The target was a nucleotidyltransferase-like protein from Sphingobacteriaceae, possibly a single domain of a larger chain. Its binding site was mostly helical, with hydrophobic side chains lying among charged ones, and it was addressed with a 66-residue minibinder. Every structure and binding outcome described here was computed rather than measured.

Target sequence: MNIVFDEDTGLLVVGEHRLALDKFEEIFAHNEHRRYIFERFGKLLEIFKQISCSHIYVDGSFVTKKPRPNDIDVCWHKDEDREKRNIQLETLFKICPELILLNDAGNRKLIQDQFCADVFPANTTEGASGLMFKDFFQRDKNTNQAKGIIIIDLP

Starting binder sequence: QRSAEDDKEMRKAMKLLRKYLKEHRKKKAAAAAAGVDPFSSSSSPKVLTFEQKIILKFIQLMFDNQ

The two are predicted to dock like this:
């Protein structure tokens, strides 16, 4: 579907914008710099597939008009069924435990170096705000304006 | 309200998790310095140690309460 930006701010208009991965790539990986980030992000997507993550949220400068964003900001949805979520967490602990304790600077640096990404659990509460991370990131940090977010379903 | 025993167990579990992650980061950094992809493969344990099972249980409980 069509993606709309605010022409003055370059931010996604408010709302959840659901895209297939190939459409996301077409819209946002449109130059050499962004293609590099997207290719590294593809390695992170393989981790999310291994833990049976149903969908992710994408925000930050990568989903703006900025020509050279530094990275891609991602929230992953943890399964709401306790038994399935515990299996997700066990698998994640075995393959990429850095993603579990994300407020640790060493873990975030490792994830940024390898995947060009900053990653949070979408349906977990951000402590200072009381919002889930997926909602916390629908507000621009600098202007406090509401903004949109991308959703990508995973197979 | 949490008891003093519950607080002690949470601090112990968090300490174990931080230790595990620090050691894990060191292993991945050493692999990268040697030219090995730190996210490929065979560095993942198939069988968790007893200490790692304690850590995992703590992680699972942490996400139950969020």
């Amino acid at each position: 579907m069509n993606i709309v930006f605010d022409e003055d701010t370059g931010l996604l208009v408010v709302g959840e914008h659901r895209l297939a991965l190939d459409k996301f790539e077409e819209i946002f990986a449109h130059n050499e710099h962004r293609r590099y980030i997207f290719e590294r992000f593809g390695k992170l997507l393989e981790i999310f597939k291994q833990i049976s993550c149903s969908h992710i949220y994408v925000d930050g400068s990568f989903v703006t008009k900025k020509p050279r964003p530094n990275d891609i900001d991602v929230c992953w949805h943890k399964d709401e069924d306790r038994e399935k979520r515990n299996i997700q967490l066990e698998t994640l602990f075995k393959i990429c435990p850095e993603l579990i304790l994300l407020n640790d600077a060493g873990n975030r640096k490792l994830i940024q170096d390898q995947f060009c990404a900053d990653v949070f659990p979408a349906n977990t509460t951000e402590g200072a705000s009381g919002l889930m991370f997926k909602d916390f990131f629908q507000r621009d940090k600098n202007t406090n304006q509401a903004k949109g977010i991308i959703i990508i379903d995973l197979p | 309200q949490r008891s003093a025993e519950d607080d002690k167990e949470m601090r112990k579990a968090m300490k174990l998790l931080r230790k595990y992650l620090k050691e894990h980061r060191k292993k991945k950094a050493a692999a990268a310095a040697a030219g090995v992809d730190p996210f490929s493969s065979s560095s993942s344990p198939k069988v968790l140690t007893f200490e790692q099972k304690i850590i995992l249980k703590f992680i699972q409980l942490m996400f139950d309460n969020q």

In the starting model, the binder's first helix lay against target P97, E98, L101 and N107. Its second helix ran from target F93 past E90 and L89 to R82 and R85, and the connecting loop touched target K94, C96, Q114 and F115. Each design carried one binder mutation and was compared with the parent sequence, meaning the best one found up to that point.

The first design, Q52→L in the second helix, ranked lower than the parent sequence. Leucine packed against target F93, as glutamine had, so the contacts did not explain the result. A more hydrophobic side chain beside this aromatic ring brought no predicted benefit, and glutamine was kept.

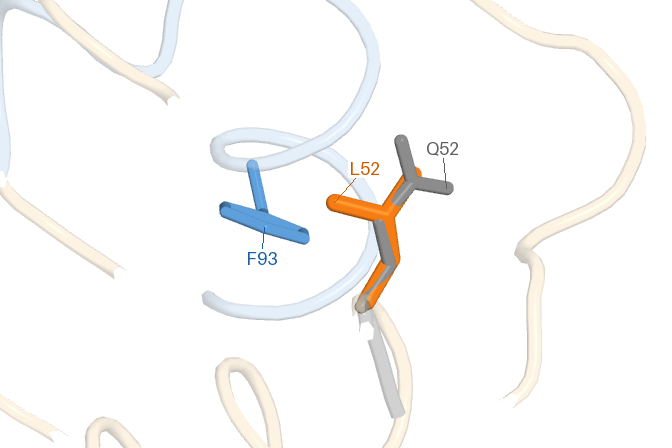
Q52→L beside target F93, with the old side chain in gray, the new one in orange and target residues in blue. Dashes in these pictures mark polar contacts in a single prediction; the text follows the consensus of the predictions, so the two can differ.

With D64→A, near the end of the second helix, predicted affinity was essentially unchanged. The aspartate had formed salt bridges with target R82 and R85, whereas alanine only grazed R85. Elsewhere, the backbone of binder K46 gained a hydrogen bond to target K94. Either that bond compensated or the salt bridges contributed little, as is common for ion pairs exposed to water. The mutation was not adopted.

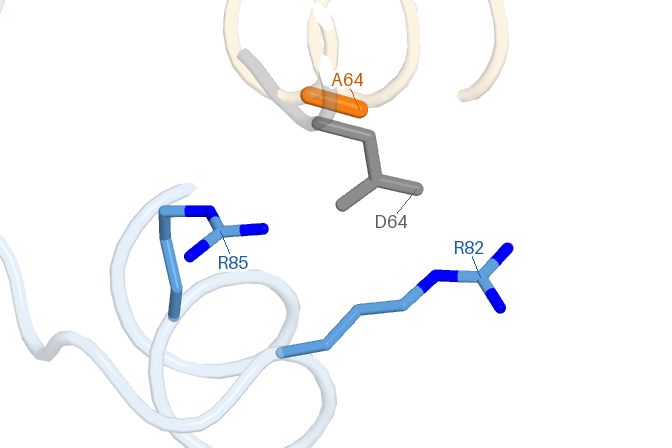
D64→A with target R82 and R85.

Q52→M ranked level with the parent sequence and was set aside. Methionine preserved the packing on target F93. Like glutamine, and unlike leucine, it has a slender, flexible chain, which suggested that shape mattered more than polarity at this position.

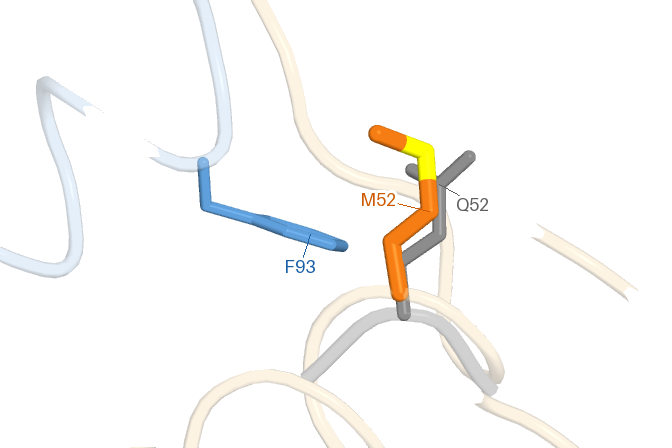
Q52→M next to target F93.

At the binder's C-terminus, Q66→T had a neutral predicted effect. Glutamine had only brushed target N123, T124 and T125, while the shorter threonine settled against T124. A small contact at a probably mobile chain end may have been worth little, and the parent sequence stayed as it was.

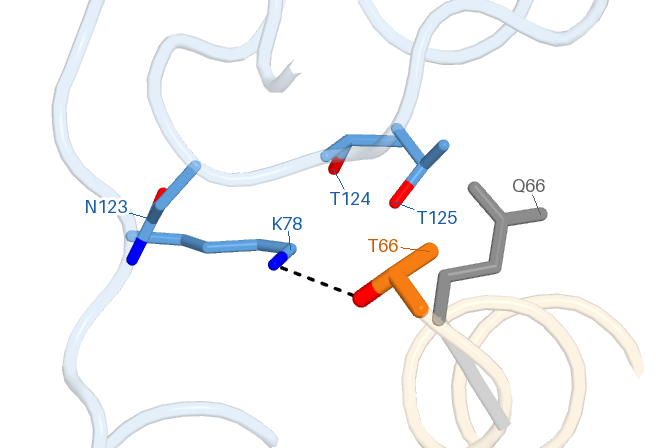
Q66→T with target K78, N123, T124 and T125.

Predicted affinity fell with L56→K in the second helix. Leucine had packed against target E90 and F93; lysine formed a salt bridge with E90 but left F93. Binder L48 also lost F93, and binder F39 lost target Q114 and F115, although new hydrogen bonds appeared from binder K28 to target Q114 and from the binder Q66 backbone to target T125. The polar gains apparently did not repay the lost packing, so leucine remained.

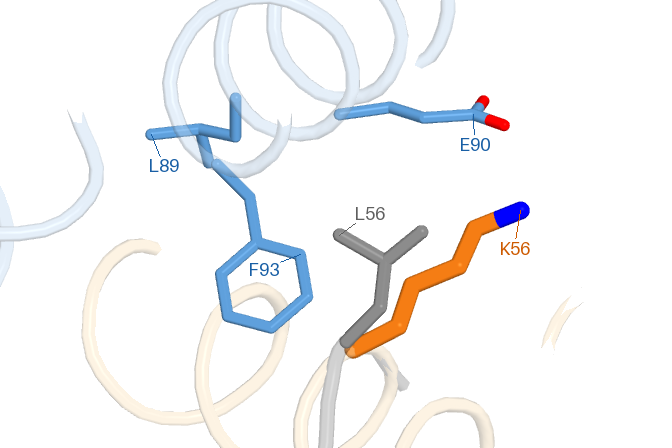
L56→K with target L89, E90 and F93.

F63→D, further along the same helix, was predicted to bind about as tightly as the parent sequence. Phenylalanine had rested on target K78, L89 and P121. Aspartate gave up P121, kept the other partners and formed salt bridges with target K78 and R85, while binder P45 came to pack on target K94. In these positively charged surroundings, charge pairing may have offset the missing ring. The mutation was not carried forward.

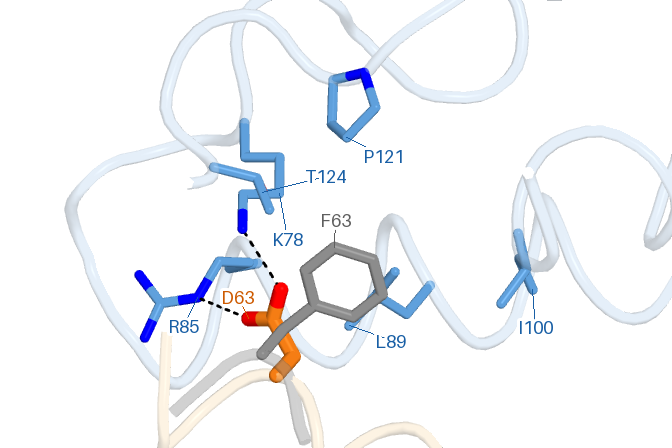
F63→D among target K78, R85, L89 and P121.

F63→H likewise left the ranking about the same and was not retained. Histidine reproduced the packing of phenylalanine on target K78, L89 and P121 and added a hydrogen bond to K78. Since a nonpolar ring, a polar ring and a short acid all fared similarly, binder position 63 appeared permissive.

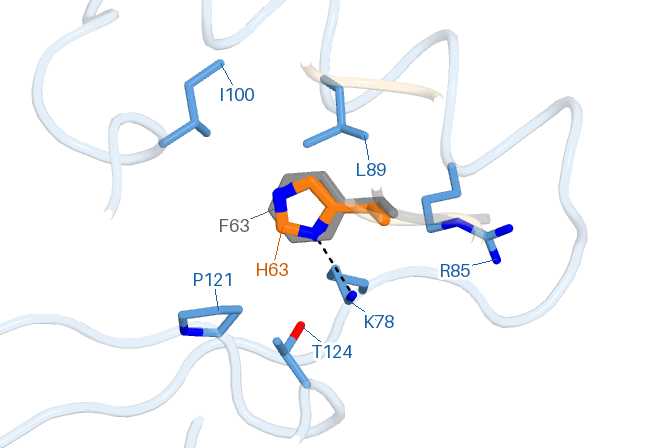
F63→H among target K78, R85, L89 and P121.

In the first helix, L21→Y made no appreciable difference to predicted affinity. Leucine had packed on target P97 and L101. Tyrosine did the same, reached target N107 and hydrogen-bonded to the P97 backbone, but the neighbouring binder Y20 lost its packing on P97. The new ring may simply have traded contacts with its neighbour, and leucine was kept.

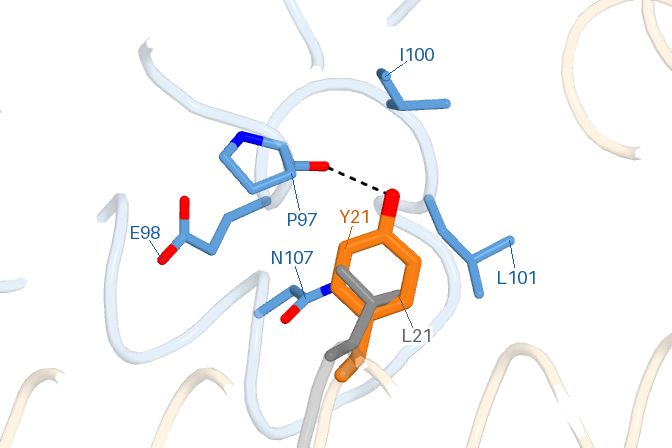
L21→Y with target P97, L101 and N107.

The predicted effect of Y20→Q, also in the first helix, was negative. The tyrosine ring had lain against target F93 and P97, whereas glutamine lost P97 and scarcely reached F93. Aromatic rings pack well against both phenylalanine and proline, and a smaller, polar side chain probably left this patch poorly covered. Tyrosine stayed in the parent sequence.

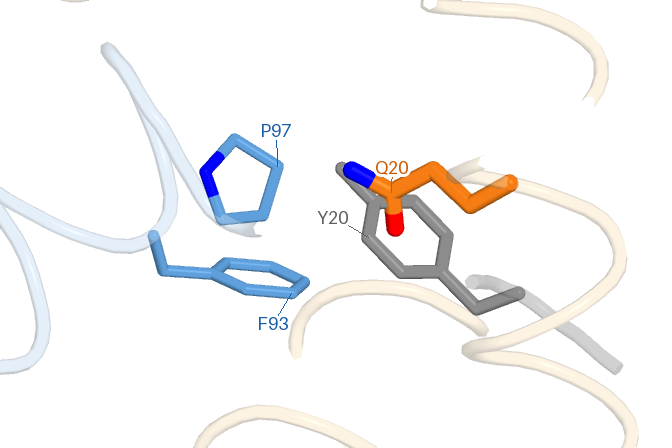
Y20→Q facing target F93 and P97.

Q60→R in the second helix ranked alongside the parent sequence and was not taken up. Both side chains packed on target N86 and hydrogen-bonded to its backbone. Arginine added a salt bridge with target E90 but lost the packing on target L89, an exchange that seemed to be roughly even.

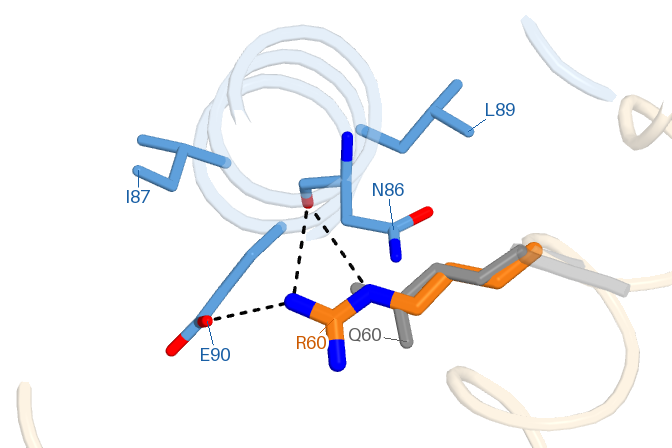
Q60→R with target N86, L89 and E90.

Predicted affinity rose with S41→L in the connecting loop. Serine had made no consistent contact with the target. Leucine packed against target T91, K94 and I95, and its backbone hydrogen-bonded to target Q50. The first helix also gained contacts: binder L21 packed on target E98, and binder H24 packed on target K94 and hydrogen-bonded to its backbone. The leucine probably anchored a flexible, serine-rich stretch on a nonpolar surface that included the aliphatic part of the target lysine. This design became the parent sequence.

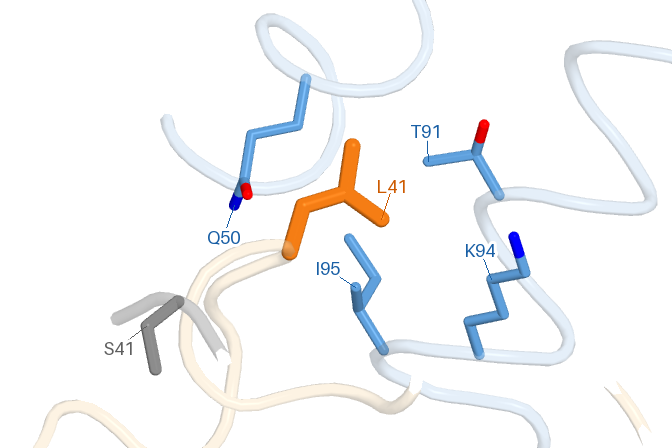
S41→L with target Q50, T91, K94 and I95, with the old binder superimposed on the new pose.

On this background, K53→R in the second helix had no clear predicted effect. Neither lysine nor arginine engaged the target in a lasting way, and the swap conserved the positive charge, so there was little for it to alter. Lysine was retained.

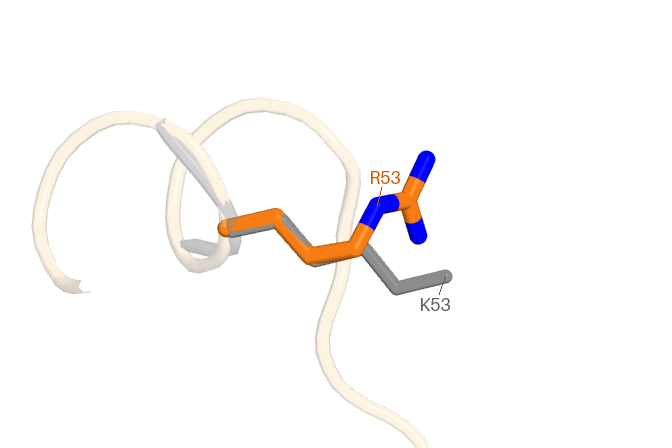
K53→R, with no target residue near enough to be shown.

L48→Y, in the loop just before the second helix, was predicted to bind more weakly. Leucine had packed on target F93 and K94. Tyrosine kept those contacts and added packing and a hydrogen bond with target E90. However, the contacts of binder L21 with target E98 and of binder H24 with target K94, which had arrived with S41→L, disappeared. The larger ring may have disturbed the seating of the first helix, and the mutation was dropped.

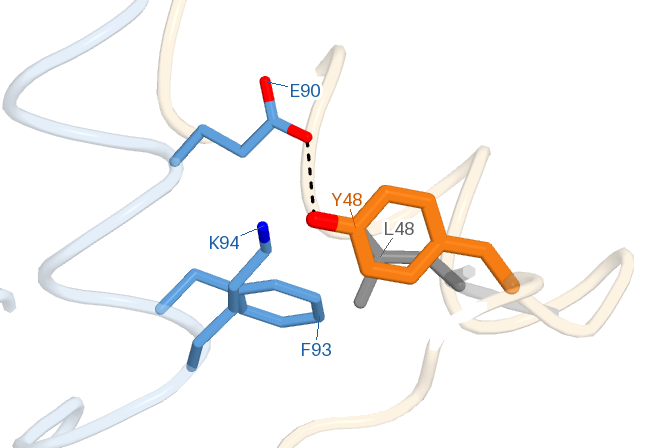
L48→Y with target E90, F93 and K94.

Q52→F ranked far lower than the parent sequence and was discarded. Where glutamine had packed only on target F93, phenylalanine also pressed against E90 and K94, and the binder shifted on the target. Binder Y20 and H24 lost their hydrogen bonds to the backbone of target F93 and K94, respectively, and binder L21 lost target E98. New contacts from binder H24 to target E98 and from binder R25 to target D104 and G106 did not make up the difference. Together with the leucine and methionine results, this suggested a confined space that accepted a slender chain, suited a branched one less well and could not hold a rigid ring without displacing the binder.

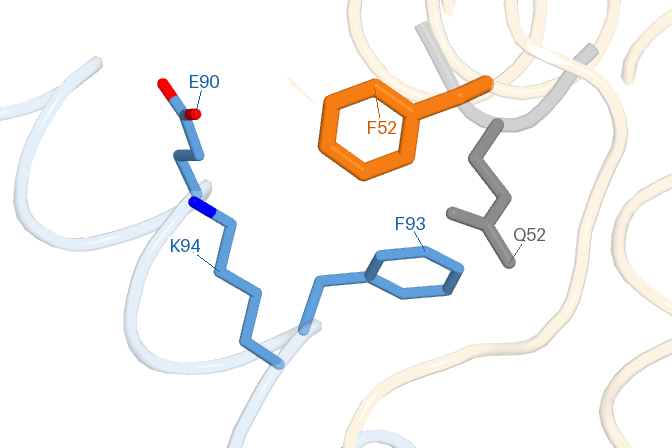
Q52→F with target E90, F93 and K94.

Reversing a charge in the loop with K46→E left predicted affinity about where it was. This binder residue hydrogen-bonded to target K94 through its backbone, which glutamate supplied just as lysine had. No salt bridge formed with the target lysine, and the parent sequence was unchanged.

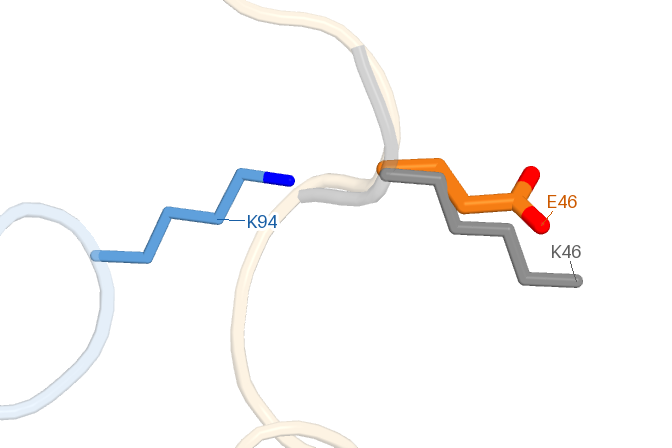
K46→E beside target K94.

Predicted affinity was higher with L17→F in the first helix. Leucine had packed on target L101, whereas phenylalanine lay against target F93, P97 and I100. At the other end of the binder, Q66 gained a hydrogen bond to target T124. The ring probably filled the hydrophobic patch more completely, joining the residues from both binder helices that already surrounded target F93. The mutation was carried forward.

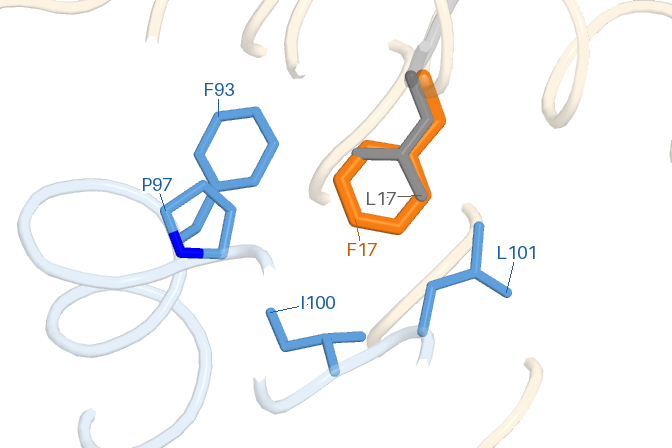
L17→F with target F93, P97, I100 and L101.

The best design overall combined S41→L and L17→F. It ranked far higher than the starting binder, and its interface was predicted with confidence.

Final binder sequence: QRSAEDDKEMRKAMKLFRKYLKEHRKKKAAAAAAGVDPFSLSSSPKVLTFEQKIILKFIQLMFDNQ

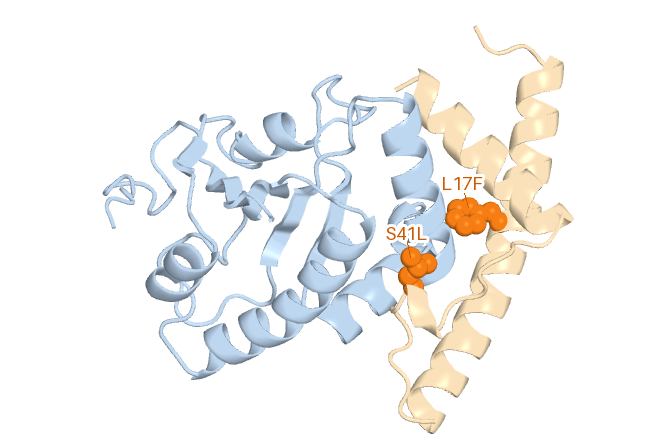
The final complex, with the target in pale blue, the binder in pale orange and the side chains changed by L17→F and S41→L as orange spheres.

Overall, the predictions favored close nonpolar coverage of target F93, P97 and I100. On the binder, that meant aromatic rings at positions 17 and 20 and leucines at 48 and 56, with a slender glutamine or methionine at 52. A leucine at 41 was favored for holding the loop against target T91, K94 and I95. Binder H24, R25, F39, I55 and I59 also belonged to the modelled interface, but they were never varied, so their requirements remained untested.

Binder positions 46, 53, 60, 63, 64 and 66 tolerated the substitutions tried, as did 21, and none of the designs that added a side-chain salt bridge ranked higher. The predictions argued against trading the packing at 20 or 56 for a polar or charged side chain, against a bulky ring at 48, and against leucine or, most strongly, phenylalanine at 52. They favored added hydrophobic bulk where it appeared to fill open target surface without unsettling the contacts around it.